Design review of a minibinder against a Nudix hydrolase domain-containing protein

The target was a Nudix hydrolase domain-containing protein.

Target sequence: MTRLPLANNDASASPVKACPVVLRHKSELQILAFEHPLAGLQLIKGSIEPGELPAEAALRELWEESGIQVPEWPVDLGTWVSGYQEQVWSMHLCESAYELPEGWVHRTTDGGGLEFRFFWYPLGRAASSQWHWVFREALKVIHDRVRRMG

Starting binder sequence: QNFLDRFRTEAARNALKREMREYYQRILENAAISSRGLAAWRARSGGRDAPEIAFDEYRVGRERAIAEEFLRRPDGMTARELLDFYERHFI

Predicted starting complex, target first:
């Protein structure tokens, strides 16, 4: 195994991707995820733009990819050296003020206009090969860090 | 369906290339529209420093550049090149 998930080392890592994490608790702890029409199952993430704070990027990507606006500054979940294409992710817990639907379709505002199908995924469920490996590892990291908070 | 199923056969890869071509062609069409809108917005701003306009101009330019990269080579990509492109831009 040449690509183990790294422990949280955010003090030394400069992130290039922001990952807004949206959680809910129903019968179990769940994370917001989506199906990309061309890329399959994903978590929301995107590039941190020049001059942008990681938390600002997380909120912007959340709005752009899902249509969710959150009123509170996100809680820092730390950085993650993913081992994928030298991406370092900054992870941010974004708390919605309102109950979100069981699912919805969001048409992105980018030039191509894609329809992302949002759903809730049990955070403790082992991810199958339907997920690209980077998201399988991200889910493990998020689950571990969220458990440590509470 | 496994994430990699789209890359396993030539037929699957060709289907994916068709979907990606349609997507990137829409990006080029919409980039032209967006560029005209941004130019009009900048003109209304009197040419002042407008970081939000500059940010949108940068993003439209990046989207266009990626679309142009794909559209130059869709028929010439190897399976590895297609997977690498897909992972760089869709993952």
């Amino acid at each position: 195994m040449t690509r183990l998930p790294l422990a949280n080392n955010d003090a030394s890592a400069s992130p290039v991707k922001a990952c807004p994490v949206v959680l809910r608790h129903k019968s179990e702890l769940q994370i917001l995820a989506f199906e990309h029409p061309l890329a399959g199952l994903q978590l929301i993430k995107g590039s941190i733009e020049p001059g942008e704070l990681p938390a600002e990027a997380a909120l912007r990507e959340l709005w752009e990819e899902s249509g969710i606006q959150v009123p509170e500054w996100p809680v820092d979940l730390g950085t993650w050296v993913s081992g994928y294409q030298e991406q370092v992710w900054s992870m941010h817990l974004c708390e919605s003020a309102y109950e979100l639907p069981e699912g919805w379709v969001h048409r992105t505002t980018d030039g191509g206009g894609l329809e992302f199908r949002f759903f809730w995924y049990p955070l403790g469920r082992a991810a199958s090969s339907q997920w690209h490996w980077v998201f399988r590892e991200a889910l493990k990291v998020i689950h571990d860090r969220v458990r440590r908070m509470g | 369906q496994n994430f990699l199923d789209r890359f396993r056969t030539e037929a699957a890869r060709n289907a994916l290339k068709r979907e990606m071509r349609e997507y990137y062609q829409r990006i080029l069409e919409n980039a032209a529209i967006s560029s005209r809108g941004l130019a009009a917005w900048r003109a209304r701003s009197g040419g002042r420093d407008a970081p939000e306009i500059a940010f949108d101009e940068y993003r439209v330019g990046r989207e266009r550049a990626i679309a142009e990269e794909f559209l130059r080579r869709p028929d010439g990509m190897t399976a590895r090149e297609l997977l690498d492109f897909y992972e760089r831009h869709f993952i």

All structures and binding effects here were computed rather than measured, and may be mistaken.

The first variant was R62K, and its predicted effect on binding was neutral. In the binder's third helix, R62 formed a salt bridge with target E49, which the shorter lysine only grazed. Losing the bridge at no evident cost suggested that it contributed little. The starting design remained the best so far.

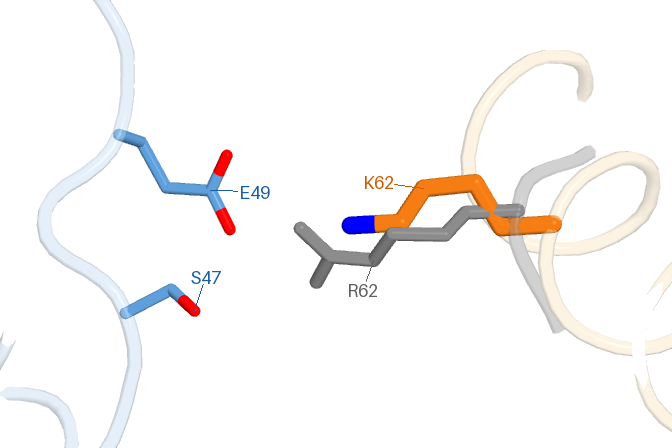
R62K beside target S47 and E49, with the old side chain gray, the new one orange and target residues blue. These views use one predicted model apiece and draw its polar contacts as dashes; some don't hold up in repeat predictions, and the text doesn't count them.

According to the prediction, the A15E+G37A variant bound the target about as well as the starting design. Both positions lay in the binder's second helix and had no lasting contact with the target before or after, which probably explained the tolerance. Neither replacement was kept.

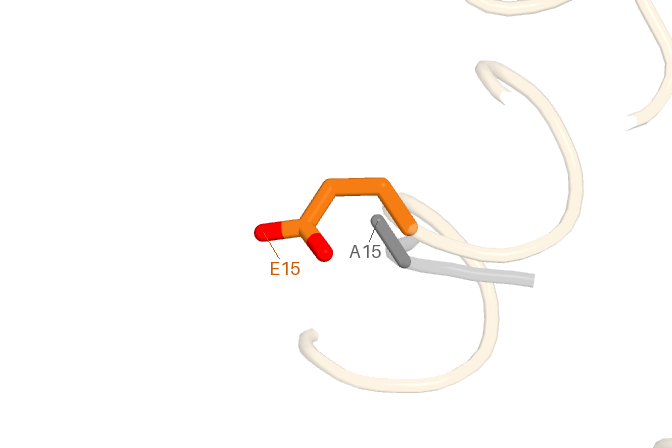
A15E, with no target residue near enough to be drawn.

N2D+S34K likely favored complex formation, and this variant became the best design so far. In the binder's opening loop, N2 had hydrogen-bonded to target S129, whereas aspartate only brushed S129 and Q130. In the second helix, S34 had made no steady contact, while lysine just reached target T109, D110 and G111. Binder E63 also lost both its close approach to the like-charged target D110 and its hydrogen bond to the G111 backbone. A better charge balance near D110 may have helped, but neither replacement was tested alone.

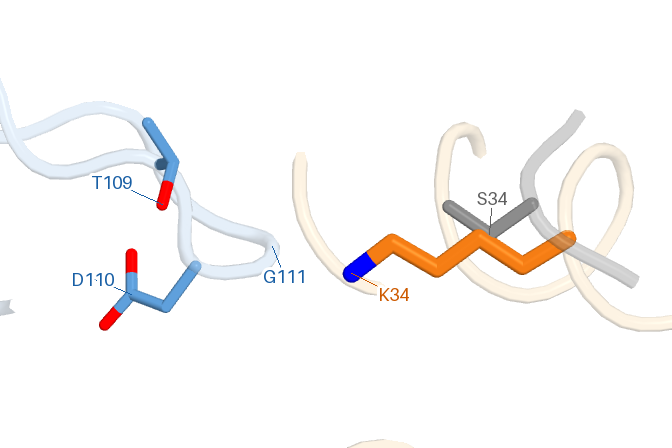
S34K beside target T109, D110 and G111.

Predicted affinity after Y86F stood far above that of the best design so far, and the replacement was carried forward. In the binder's fourth helix, tyrosine had rested against target L38 and A39 and hydrogen-bonded to their backbone. Phenylalanine kept the packing without the hydroxyl. Elsewhere, binder D2 settled against target S129 with a hydrogen bond and binder R6 gained packing with target A39, although binder Y23 left target L38. Burying a hydroxyl means stripping away its water, and the tyrosine's hydrogen bonds may not have repaid that cost at this nonpolar patch.

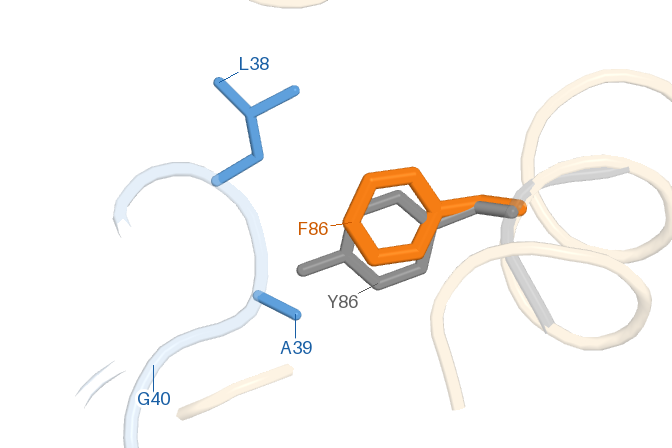
Y86F beside target L38, A39 and G40.

For D2R+R26K, the computed effect was strongly unfavorable for binding, and the pair was dropped. Arginine at binder position 2 gave up target S129 and only skimmed Q130, while neighboring binder F3 lost its backbone hydrogen bond with S129. In the second helix, lysine still lay against target G112 but lacked the hydrogen bond that R26 had made to its backbone. Binder R6 and E87 lost some packing too. Either replacement could have been responsible.

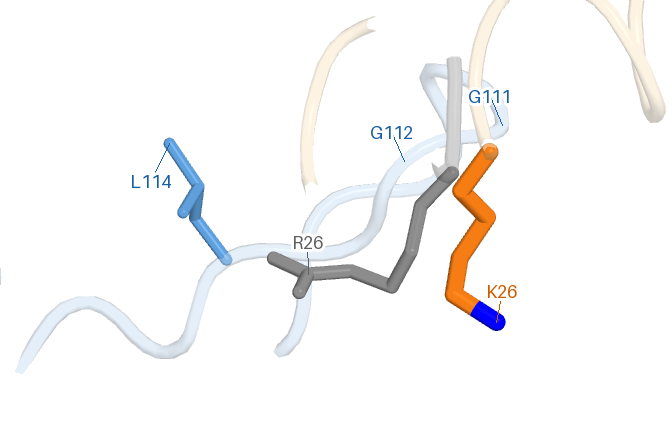
R26K beside target G111, G112 and L114.

The E19R+I27P variant was predicted to bind far worse than the best design so far and was set aside. Locally, these second-helix positions gained contacts: R19 stayed against target L38 and added a hydrogen bond to the P37 backbone, while binder P27 touched target G112 as well as G111. However, binder R59 lost its salt bridge to target E64. Proline cannot donate a helical backbone hydrogen bond, so a disturbed helix was a plausible cause, though E19R could not be excluded.

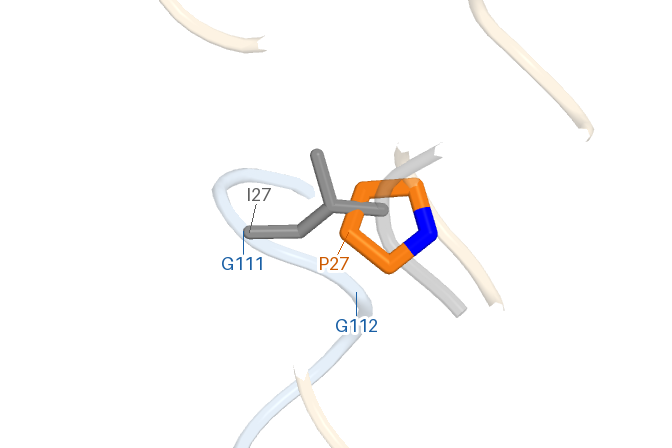
I27P beside target G111 and G112.

R6K+I91Q likely disfavored complex formation by a wide margin and was not kept. R6, in the binder's first helix, had hydrogen-bonded to the backbone of target L38 and A39. The binder's terminal I91 had nestled against target Y84, H132 and F135, with its backbone bonded to target K45. The variant could not be placed reliably on the target, so its contacts were unknown. Lysine offers fewer hydrogen-bonding directions than arginine, and polar glutamine is a poor match for an aromatic patch, so both changes may have hurt.

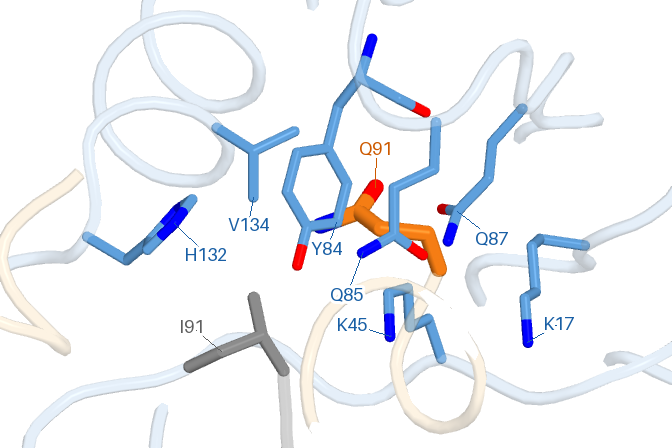
I91Q, laid onto the earlier design's pose, with nearby target residues including K45, Y84 and H132.

Modelled affinity after Q1S+R26H fell far below that of the best design so far, which stayed in place. The binder's first residue only brushed target Q130 in either form. Histidine at binder position 26 kept the packing against target G112 but lost the hydrogen bond to its backbone, as lysine had, and binder D2 and R6 lost packing as well. The repeated pattern pointed to a need for arginine's reach and hydrogen-bond donors, although position 26 was never changed alone.

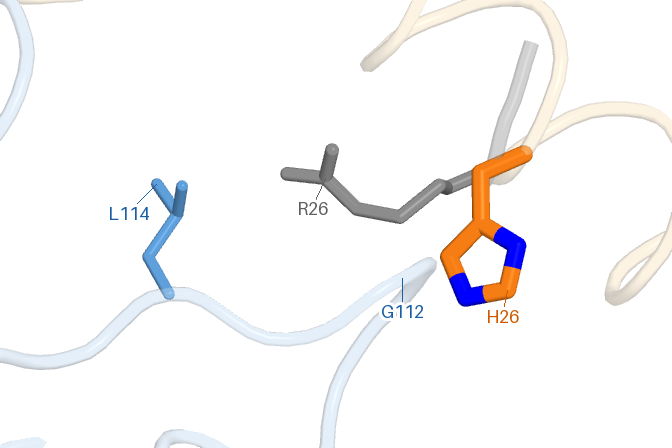
R26H beside target G112 and L114.

For Q25G+E63H, the predicted effect on binding was neutral, and neither replacement was retained. Position 25, in the binder's second helix, had no steady target contact either way. In the third helix, histidine removed the like-charge pairing of E63 with target D110 but scarcely touched that residue. Binder I27 shifted from target G111 to D110 and G112, and binder N30 gained a hydrogen bond to the D110 backbone. These rearrangements apparently brought no net benefit.

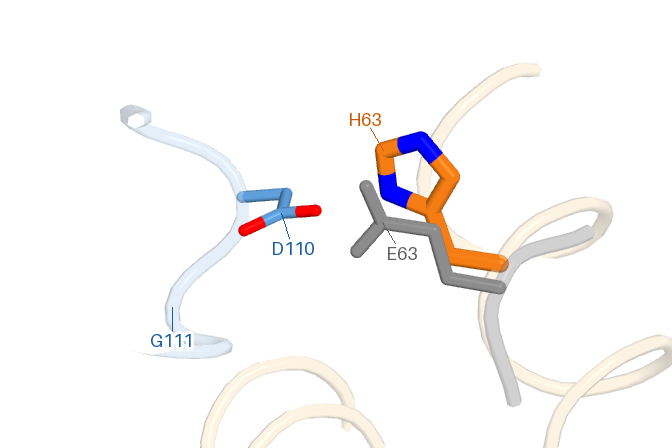
E63H beside target D110 and G111.

According to the prediction, R62K, now made in the best design so far, bound no differently from it. This time lysine preserved the salt bridge to target E49, and binder Y58 came to rest against target P50. Either positive side chain seemed adequate, and arginine stayed.

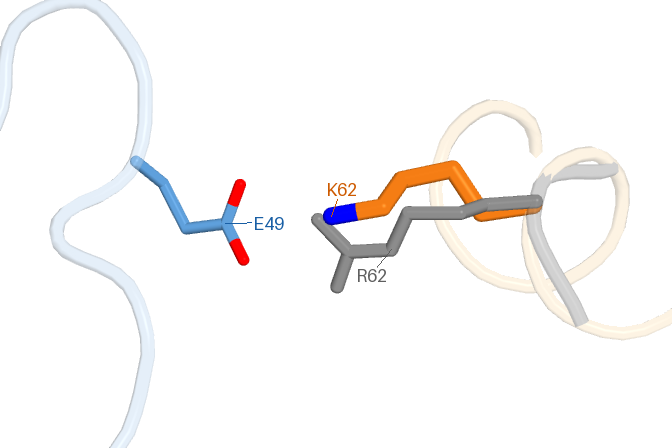
R62K beside target E49.

R59A+R88P likely worked strongly against complex formation and was discarded. In the binder's third helix, R59 had formed a salt bridge with target E64 despite lying near the positive target R60, and alanine reached neither. In the fourth helix, R88 had only grazed target Y84 and Q85, and proline only grazed Q85. The binder shifted on the target, and its R6, F55 and E87 lost packing. The missing bridge, strain from a helical proline, or both could have explained the result.

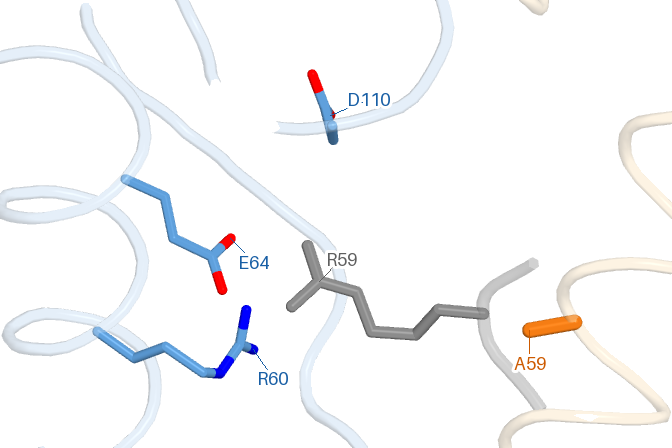
R59A beside target R60, E64 and D110.

Computed affinity after E87D stood far below that of the best design so far, so glutamate stayed. From the binder's fourth helix, E87 had packed against target Y84 and H132, hydrogen-bonding to H132 and, through its own backbone, to Y84. No dependable bound arrangement emerged with aspartate. Because the charge was unchanged, the loss suggested that glutamate's extra length mattered, perhaps along with its greater preference for helices.

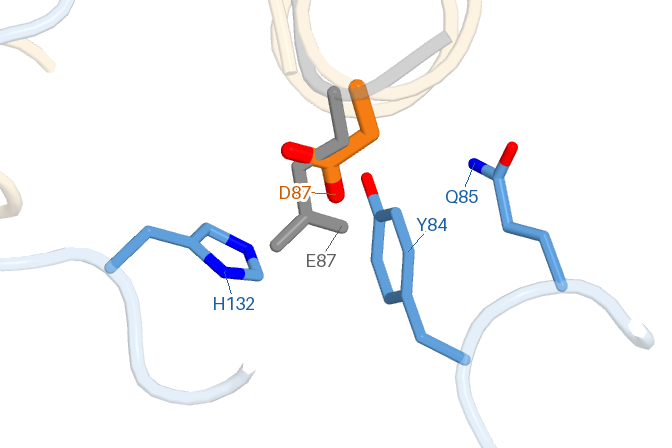
E87D beside target Y84, Q85 and H132.

For R62Y+F86Y, the modelled effect was very unfavorable for binding, and the pair was rejected. Tyrosine at binder position 62 lost the bridge to target E49 and found no other partner. Tyrosine at position 86 again hydrogen-bonded to the target L38 backbone, while binder D2 and R6 lost the packing gained with phenylalanine and binder R59 lost its bridge to target E64. The earlier result for Y86F alone made the restored hydroxyl the likelier cause.

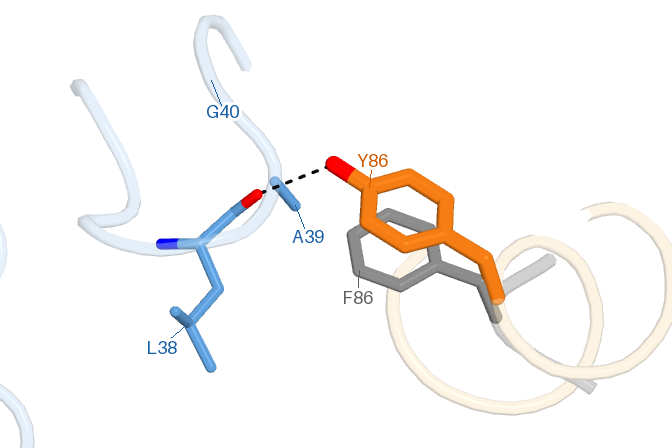
F86Y beside target L38, A39 and G40.

The E19Q+I27A variant was predicted to bind better than the best design so far and took its place. Both second-helix positions kept their partners, Q19 against target L38 and A27 against target G111. The gains lay nearby: binder R6 added packing with target L38, and binder Y23 met target G111 and hydrogen-bonded to the G112 backbone. Small, helix-friendly alanine may have let the glycine-rich target loop fit more closely, and uncharged glutamine may have suited the leucine, but their contributions were not separated.

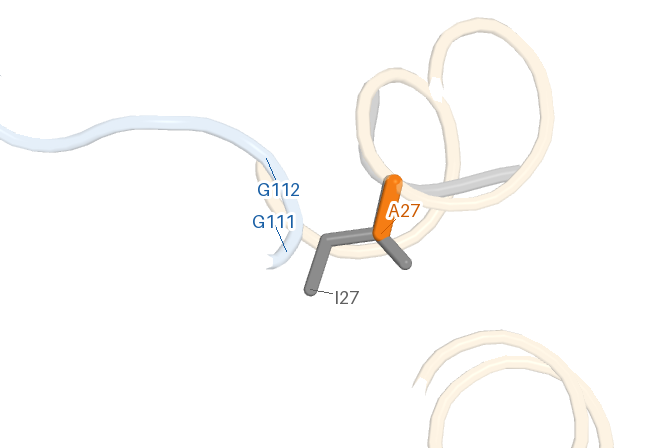
I27A beside target G111 and G112.

R62K, made in this updated design, likely left complex formation unaffected and was not adopted. Lysine maintained the salt bridge with target E49, and binder F55 gained packing against target E52 with no apparent benefit.

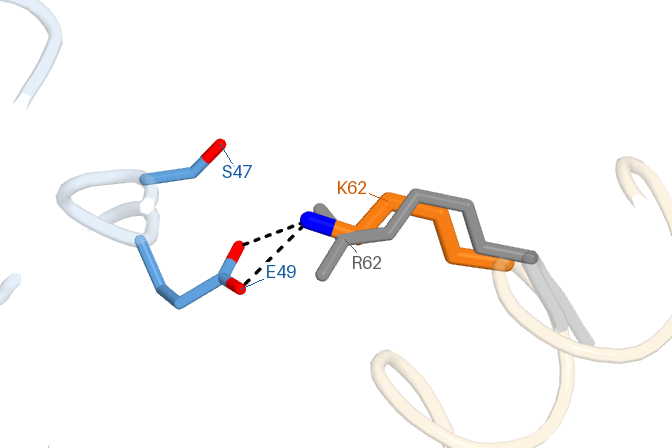
R62K beside target S47 and E49.

Expected affinity after D56L+E63Q stood about level with that of the best design so far, which was retained. In the binder's third helix, position 56 made no lasting target contact as either residue. Glutamine at 63 kept the hydrogen bond to the target G111 backbone and removed the like charge near target D110, but gave up packing against both. Those effects may have cancelled.

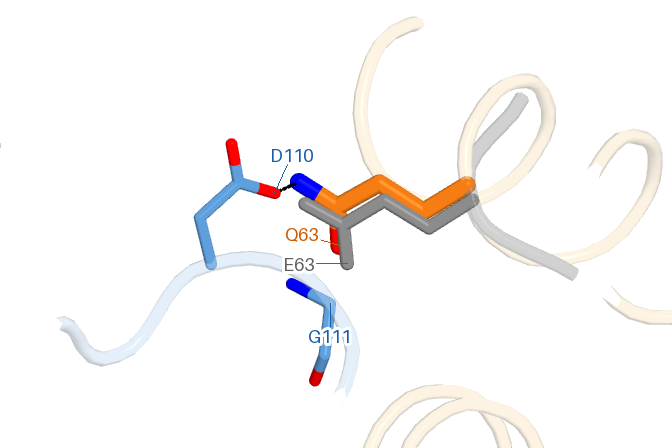
E63Q beside target D110 and G111.

For R62N+F90N, the predicted effect was strongly unfavorable for binding, and neither replacement was kept. Binder R62 had paired with target E49, while F90, in the fourth helix, had lain against target H36 and L38 with its backbone bonded to target Q42. The variant's placement was too uncertain to show new contacts. Since the E49 bridge had earlier seemed dispensable, exchanging the aromatic ring for a small polar group was the more probable cause.

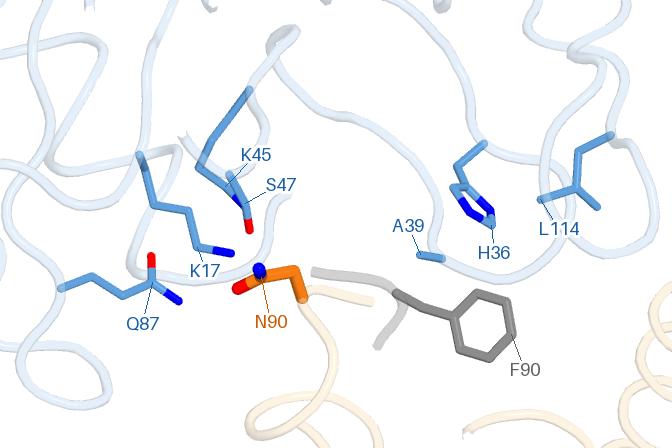
F90N, laid onto the earlier design's pose, with nearby target residues including H36, A39 and K45.

The best design overall carried N2D+E19Q+I27A+S34K+Y86F. It was predicted to bind far better than the start, with a confidently modelled interface.

Final binder sequence: QDFLDRFRTEAARNALKRQMREYYQRALENAAIKSRGLAAWRARSGGRDAPEIAFDEYRVGRERAIAEEFLRRPDGMTARELLDFFERHFI

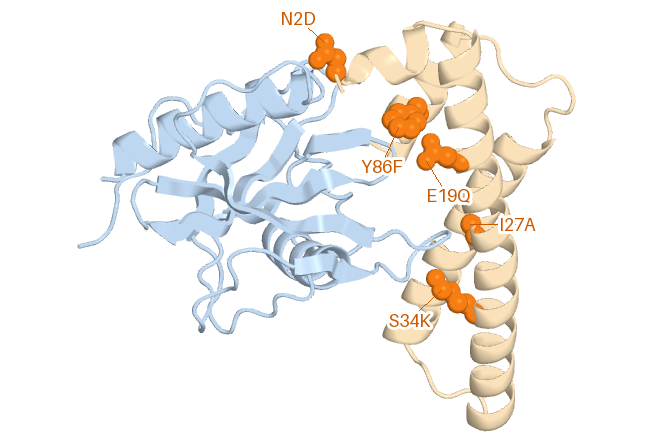
The final complex, with the target pale blue, the binder pale orange and side chains that differ from the start as orange spheres.

The predictions favored nonpolar packing from the binder's C-terminal end: F86 against target L38 and A39, F90 against target H36 and L38, and I91 against target Y84, H132 and F135, with binder E87 reaching H132. Phenylalanine over tyrosine at 86 and glutamate over aspartate at 87 were the clearest preferences, because each was tested alone.

Paired replacements suggested that the target's loop backbones were best met by binder arginines, R6 at target L38 and R26 at target G112. They also favored binder D2 with K34, and Q19 with the small A27. Binder F3, Y23, N30 and F55 contributed contacts but were never varied, and R59 appeared worth keeping opposite target E64. Binder positions 15, 25, 37, 56 and 63 tolerated the changes tried, and 62 accepted lysine. The predictions disfavored variants that put proline into the contacting helices, replaced R6 or R26, or made the hydrophobic C-terminal side chains polar.